Q: The target is acetylglutamate kinase from Thalassotalea: MNPLVIKIGGAIMENAAALDNLFSVLLTLQKDRGVVIVHGGGCIVDEHLSQAGFSSDKINGLRVSAKEHMPIISGALAGTVNKQLVAQANSKSINAVGLALHDGNMVHCKPADKELGQVGIPSPANADILNSLLSSKSAKSANMLPIICSIGQLADGQLVNVNADDAAVAISELIDGELLLLTDVAGVKGANGEYLTSLNQQDAKQLITDGIIAGGMIAKVNAAFAAANRLRRSIAVTSWKAPEQLLTLHHGELLGTRIEPNE

The starting binder is: DDDEDDDEGLSPEARENRQKLRRLRRQPAEEGIDFDSDAAFVEAFWVAIPPASGNLDPDDQSDEEFAAFYERAARKLARRLLAQ

Structure prediction before any mutation:
């Protein structure tokens, strides 16, 4: 069974009870498949920048990661957020290990739009460290959980901030993983108000035209299709609010809305 | 209104969202690009939305930030099409 790559966003990271419930479920899932978490920084990056006397600029709604901000950005993501997630997972009897994208040369980054500063576009490179962590044969190490923050590096060694969805795609490509995007919604609703089990790109465009998919869901669905198309596999979108439902993935059952690639 | 009768069968929320989409479609029209239909606009707009790259995380953005983002994407789309 392919490894499960789970991307988590800022909202669950602010909810300790939801994280505890998620980790308890992951402990069960790890019995039969590898599991990896990928995360961004949520609100912590902005809080740390503000405490240091900096402000975050945005261009076209995208965060500018100035070079002089990178020590604070990387420290928040790879230190504060990542190590807190590791500590919380360990408290639920998981053997968590915190990584960044460039650890073990897993992922290479190229510069994104230079107006965004130190922001990178990730590509998979070396799976050895994740394969070793996920292939443990000992019962005591069977609960090994890599928790990967969205910090990477350029070829010249400079650190870059990476979009967390793009990071999760790169990790899924790296280890041939199934990608699950955990968000605040259980899936994508169709015209009848019920959650769709699957969605292709043409139907998504029709639902947007009809006003069924609107607001922030337009960007979320568009990003999910970009991820599925890059992976050349369907991905799942569902909620972190009822993590016990993830146990259905133990048997290869559908969960949330499956986003189908253009093939 | 008569426009509400044209949207018969849609929830009030979906009708409001269609109106927002039509307002967004007017951005290219102000630049000289007039799409034949809402569906034609959505087809072009879909590829104009920047990919979720860089440090953008859709889960961390407000509805107001998305609205501004979409308006900029629609204007950029119009300028790209005019340059062809």
């Amino acid at each position: 069974m392919n490894p499960l790559v789970i991307k988590i966003g800022g909202a669950i990271m602010e909810n300790a009870a939801a994280l505890d419930n998620l980790f308890s479920v992951l402990l069960t899932l790890q019995k039969d498949r590898g599991v990896v978490i990928v995360h961004g920084g949520g609100c912590i990056v902005d809080e740390h920048l503000s405490q240091a006397g900096f402000s975050s600029d945005k261009i076209n709604g995208l965060r500018v990661s100035a070079k002089e901000h990178m020590p604070i950005i990387s420290g928040a993501l790879a230190g504060t957020v990542n190590k807190q997630l590791v500590a919380q997972a360990n408290s639920k009897s998981i053997n968590a290990v915190g990584l960044a994208l460039h650890d073990g040369n897993m992922v290479h980054c190229k510069p994104a739009d230079k107006e965004l500063g130190q922001v990178g576009i990730p590509s998979p490179a070396n799976a050895d460290i994740l394969n070793s962590l996920l292939s443990s044969k000992s019962a005591k190490s069977a609960n090994m959980l890599p928790i990967i923050c969205s910090i990477g590096q350029l070829a010249d060694g400079q650190l870059v901030n990476v979009n967390a969805d793009d990071a999760a795609v790169a990790i899924s490509e790296l280890i041939d993983g199934e990608l699950l995007l955990l968000t605040d919604v259980a899936g994508v609703k169709g015209a009848n108000g019920e959650y769709l089990t699957s969605l292709n790109q043409q139907d998504a465009k029709q639902l947007i035209t009809d006003g069924i998919i609107a607001g922030g869901m337009i960007a979320k669905v568009n990003a999910a299709f970009a991820a599925a198309n890059r992976l050349r596999r369907s991905i799942a979108v569902t909620s972190w609010k009822a993590p016990e439902q993830l146990l259905t993935l133990h048997h290869g059952e559908l969960l949330g809305t499956r986003i189908e690639p253009n093939e | 209104d008569d426009d509400e009768d044209d949207d018969e069968g849609l929830s009030p929320e979906a009708r409001e969202n269609r109106q927002k989409l039509r307002r967004l479609r007017r951005q290219p029209a102000e630049e000289g690009i007039d799409f034949d239909s809402d569906a034609a606009f959505v087809e072009a707009f879909w590829v104009a939305i920047p990919p979720a790259s860089g440090n953008l995380d859709p889960d961390d953005q407000s509805d107001e930030e998305f609205a501004a983002f979409y308006e900029r994407a629609a204007r950029k789309l119009a300028r790209r099409l005019l340059a062809q």

All structures and effects on binding discussed here are computed predictions, not measurements.

Evaluate the effect of W46F on the binder's predicted affinity for the target.

A: Predicted affinity decreases. Trp46, in the binder's third helix, lies against the target's Gln201, Lys205, Ile208, Val221, Asn222 and Phe225. Phenylalanine keeps these neighbours and the backbone hydrogen bond to Asn222, but has no ring NH to bond with Gln201. That loss probably contributes, and a new salt bridge from binder Lys76 to target Asp113 does not compensate.

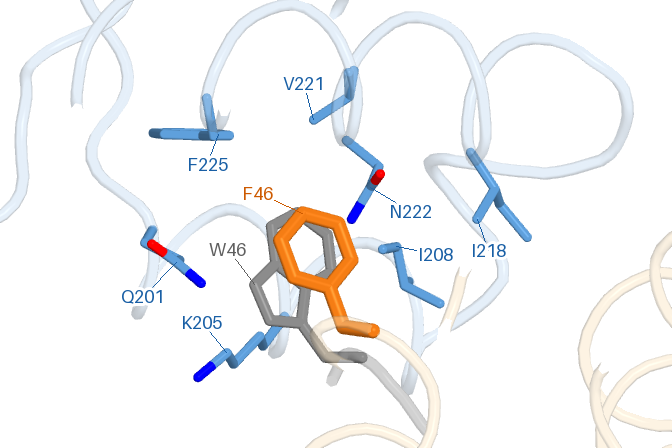
W46F beside target Gln201, Ile208 and Phe225, with the old side chain gray, the new one orange and target residues blue. The close-ups each come from a single predicted structure, whose polar contacts are dashed; the text counts only contacts that most of the models share.

Q: Which better describes the G54I variant in the predictions: a stronger binder than the parent sequence, or a weaker one?

A: Neither; it is predicted to bind equivalently. Gly54, in a binder loop, only grazes target Val119, Val162 and Asn163. Isoleucine hydrogen-bonds to Asn163 through its backbone, but its side chain finds no steady packing.

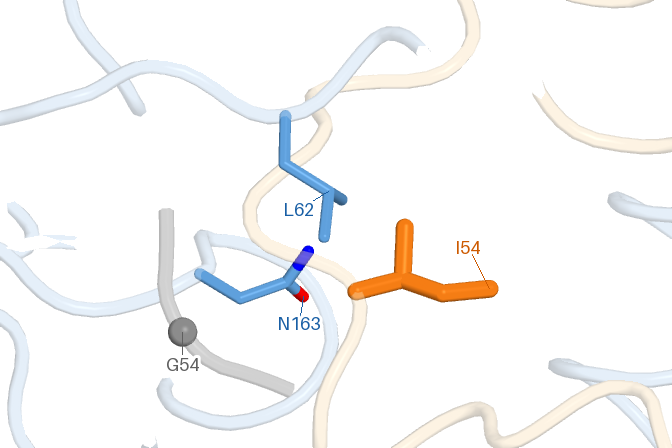
G54I near target Leu62 and Asn163, with the old binder overlaid on the new pose.

Q: Say we engineered Q61S into the binder. Predicted gain, loss, or no real change in binding?

A: No real change is predicted. The loop residue Gln61 just brushes target Gly61, and serine has no lasting contact, so there seems little to lose. Binder Arg18 adds a hydrogen bond to the target's Thr209 backbone without evident benefit.

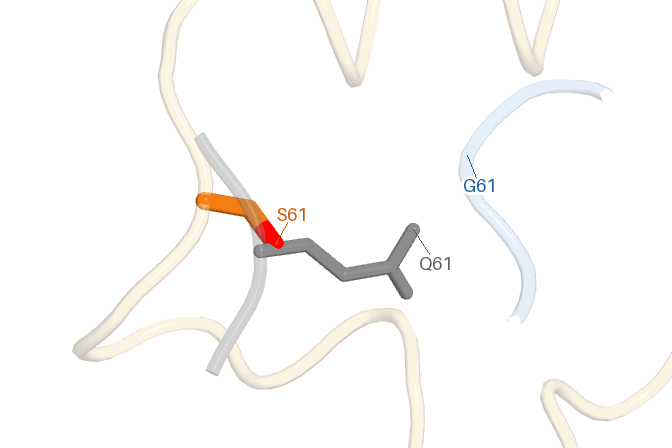
Q61S near target Gly61.

Q: How does E43R affect computed affinity?

A: It has no discernible effect. Glu43, in the binder's third helix, packs against target Lys205 and forms a salt bridge with it. Positively charged arginine gives up that pairing and hardly reaches the lysine, suggesting that the bridge contributes little.

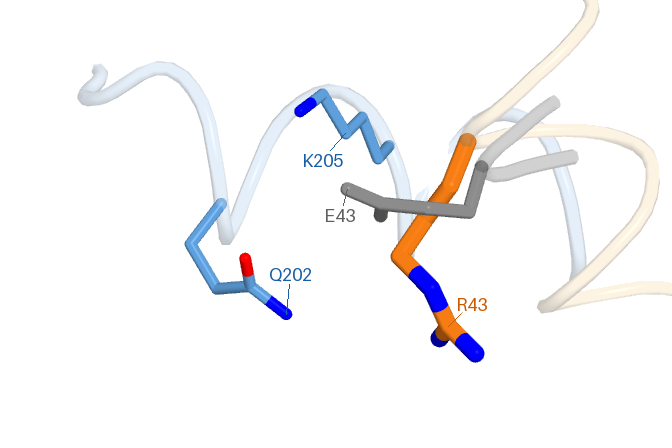
E43R near target Gln202 and Lys205.

Q: Is the E43D variant predicted to be stronger or weaker than the parent sequence?

A: Neither. The shorter aspartate keeps the salt bridge to target Lys205 but loses the packing. Elsewhere, binder Arg18 bonds to target Thr209, and binder Phe69 meets target Asn60. Position 43 appears to tolerate either charge.

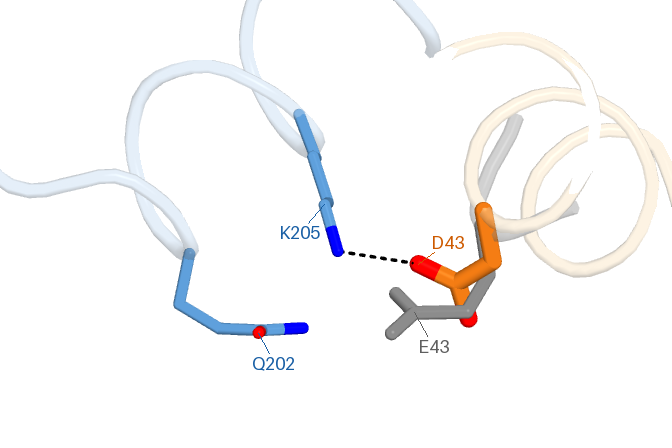
E43D near target Gln202 and Lys205.

Q: Suppose we introduce L21Y. Gain, loss, or no real change in modelled binding?

A: A predicted loss. Leu21, in the binder's second helix, rests on target Ile208 and Thr209. Tyrosine keeps both and reaches Gly211, but its neighbours rearrange: binder Asn17 trades its hydrogen bond to target Gly211 for one to Ile212, and binder Arg18 leaves target Asp210. Despite some new packing elsewhere, the ring may be too bulky here.

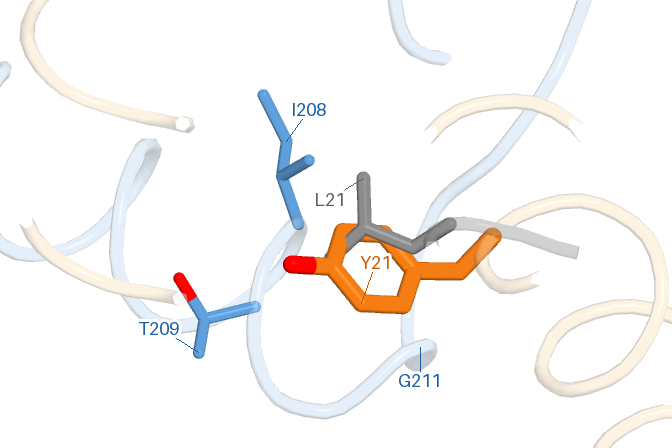
L21Y beside target Ile208, Thr209 and Gly211.

Q: Evaluate the effect of L21D on predicted affinity.

A: Predicted affinity decreases sharply. The variant cannot be placed reliably on the target, so its contacts are unknown. A short, charged side chain is probably a poor substitute for leucine against target Ile208 and Thr209. Both replacements point to a preference for a medium-sized nonpolar residue.

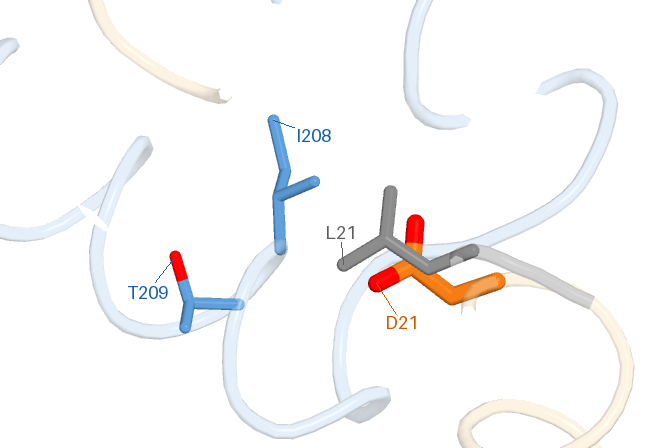
L21D near target Ile208 and Thr209, with the variant overlaid on the parent's pose.

Q: Would the S53N variant be expected to bind more strongly or more weakly than the parent sequence?

A: Neither; binding is expected to be equivalent. At the end of the binder's third helix, serine and asparagine both merely skim target Leu62 and Asn163. Binder Asp57 exchanges its salt bridge with target Lys7 for a hydrogen bond to the Gly10 backbone, and binder Arg18 bonds to target Thr209, with no net benefit.

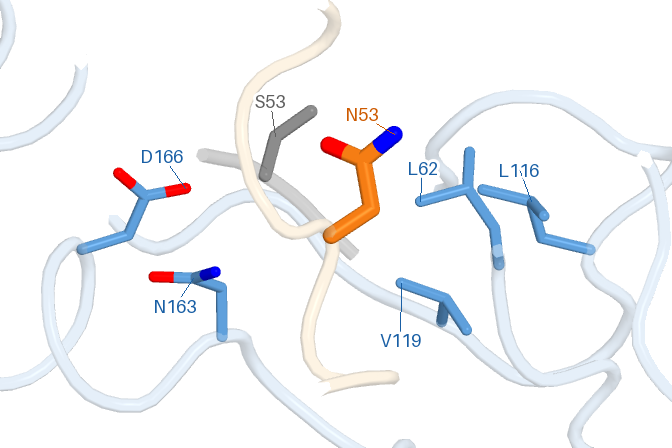
S53N near target Leu62, Asn163 and Asp166.

Q: Say we put A14N into the binder. Predicted gain, loss, or no real change?

A: No real change. Ala14, in the binder's second helix, sits at the fringe of target Asp210, Gly211 and Ile212. Asparagine packs against Ile212 but gains no hydrogen bond for its amide, apparently too small an addition to matter.

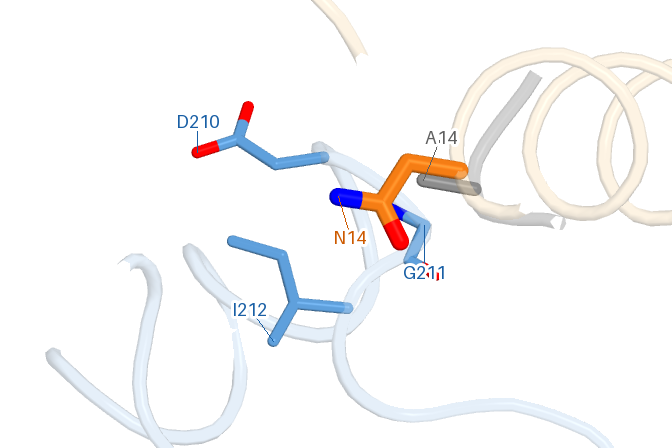
A14N near target Asp210, Gly211 and Ile212.

Q: What does D57E do to predicted affinity?

A: Nothing discernible. The binder's loop residue Asp57 forms a salt bridge with target Lys7, and glutamate preserves it. The loop seems able to accommodate the extra length.

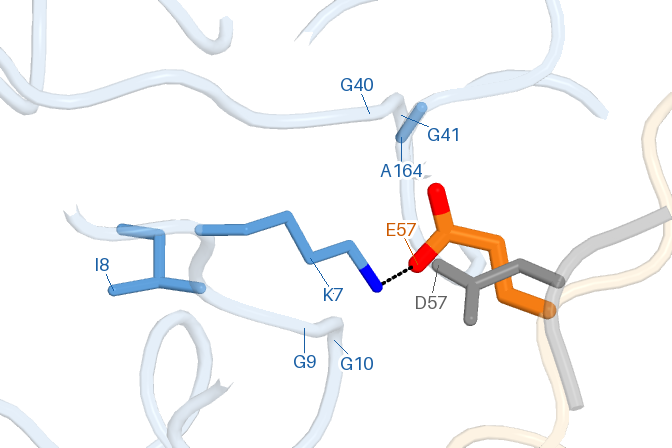
D57E near target Lys7, Gly9 and Gly10.

Q: Which describes S53K in the predictions: stronger than the parent sequence, or weaker?

A: A stronger predicted binder, so it becomes the parent sequence. Where serine skimmed target Leu62 and Asn163, lysine lightly touches Asn60 and Ala219, and the binder shifts. Binder Arg18 bonds to the target's Thr209 backbone, and binder Pro51 packs against target Ala226. Meanwhile, binder Asp59 loses its salt bridge to target Lys220, and binder Arg72 leaves target Asn60. Lysine's own contacts do not explain the gain, which may come from the altered pose.

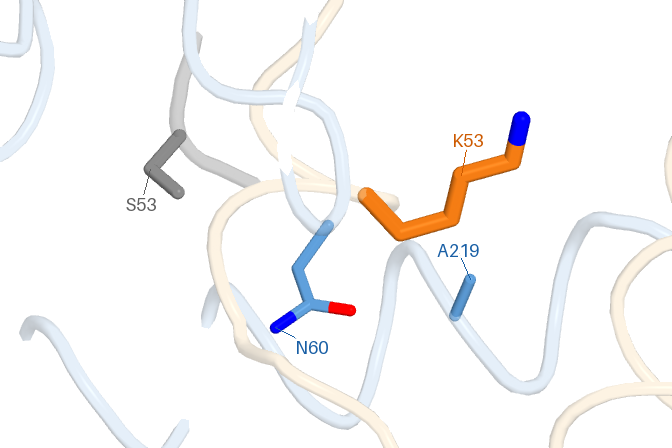
S53K near target Asn60 and Ala219, with the old binder overlaid on the new pose.

Q: Say we engineered R72Y into this parent sequence. Gain, loss, or no real change in predicted binding?

A: A predicted gain, and R72Y is carried forward with S53K. Arg72, in the binder's fourth helix, has no stable target contact in the parent. Tyrosine packs against target Asn60 and Leu62, plausibly because its broad ring suits that loop surface. The pose shifts again: binder Lys53 now forms a salt bridge with target Asp166, binder Pro50 and Asn55 meet target Asn222 and Asn163 respectively, and binder Pro51 leaves target Ala226. The benefit may be shared among these changes.

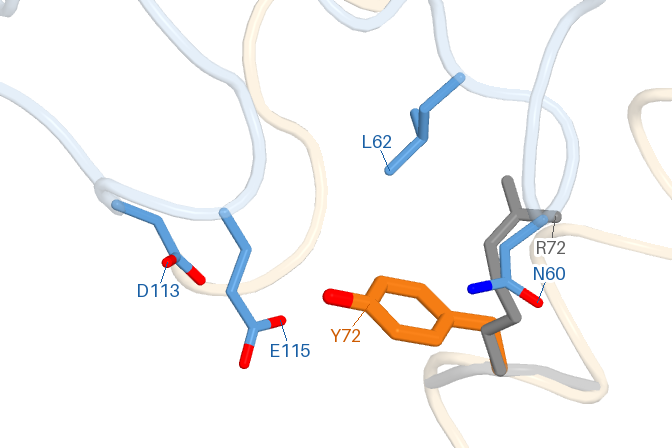
R72Y near target Asn60, Leu62, Asp113 and Glu115, with the old binder overlaid on the new pose.

Q: Evaluate the effect of W46F on predicted affinity in this new background.

A: Predicted affinity decreases. Phenylalanine again retains tryptophan's packing partners but loses the hydrogen bond to target Gln201. The binder's loop also loosens: Gly54 and Asn55 release target Asn163, and Asp60 leaves target Gly42, although Asn55 picks up target Arg63. A decline in both backgrounds suggests that tryptophan's NH, its larger ring, or both matter.

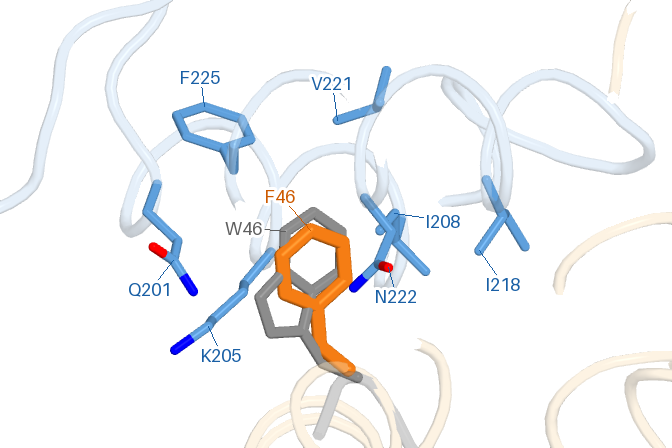
W46F beside target Gln201, Ile208, Asn222 and Phe225.

Q: Is the F45Y variant predicted to be a stronger binder than the parent sequence, or a weaker one?

A: A much weaker one in the predictions. Phe45, in the binder's third helix, only grazes target Ile218, and tyrosine makes no steady target contact. Binder Asn55 moves from target Asn163 to Val119, and binder Asp60 leaves target Gly42. These small changes hardly explain so large a drop; perhaps the added hydroxyl disturbs the binder's own packing.

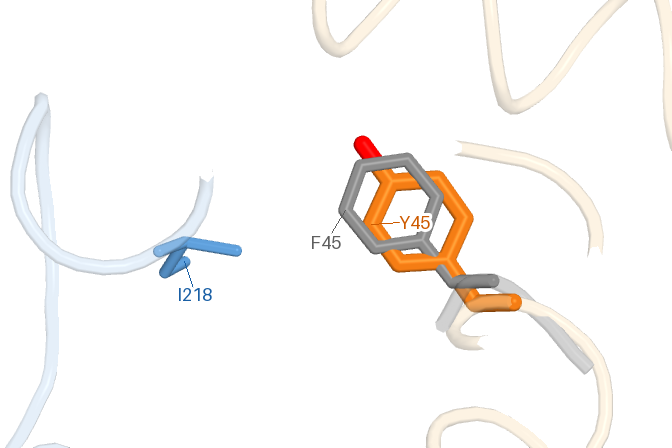
F45Y near target Ile218.

Q: Which design comes out best overall?

A: The S53K+R72Y variant, which has a confidently modelled interface and is predicted to bind better than the start: DDDEDDDEGLSPEARENRQKLRRLRRQPAEEGIDFDSDAAFVEAFWVAIPPAKGNLDPDDQSDEEFAAFYEYAARKLARRLLAQ

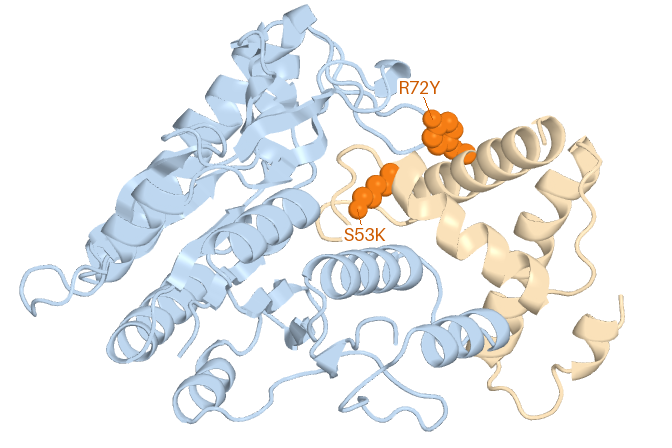
The final complex, with the target pale blue, the binder pale orange and the side chains that differ from the start as orange spheres.

Q: What does this target want from a binder?

A: The predictions favor tryptophan at binder position 46, packed between the target helices bearing Ile208 and Phe225 and hydrogen-bonded to Gln201. They favor leucine at 21 near target Thr209, and phenylalanine at 45 despite its scant contact. The preferred additions are lysine at 53, which pairs with target Asp166 once Tyr72 is present, and that tyrosine, lying against target Asn60 and Leu62.

The binder's acidic Asp57 and Asp59 engage target Lys7, while binder Phe66 and Tyr70 cover the patch around target Ala219, though only position 57 is varied among these. Binder positions 14, 43, 54, 57 and 61 tolerate the replacements tried. The predictions argue against phenylalanine at 46, tyrosine at 21 and, most strongly, aspartate at 21 or tyrosine at 45.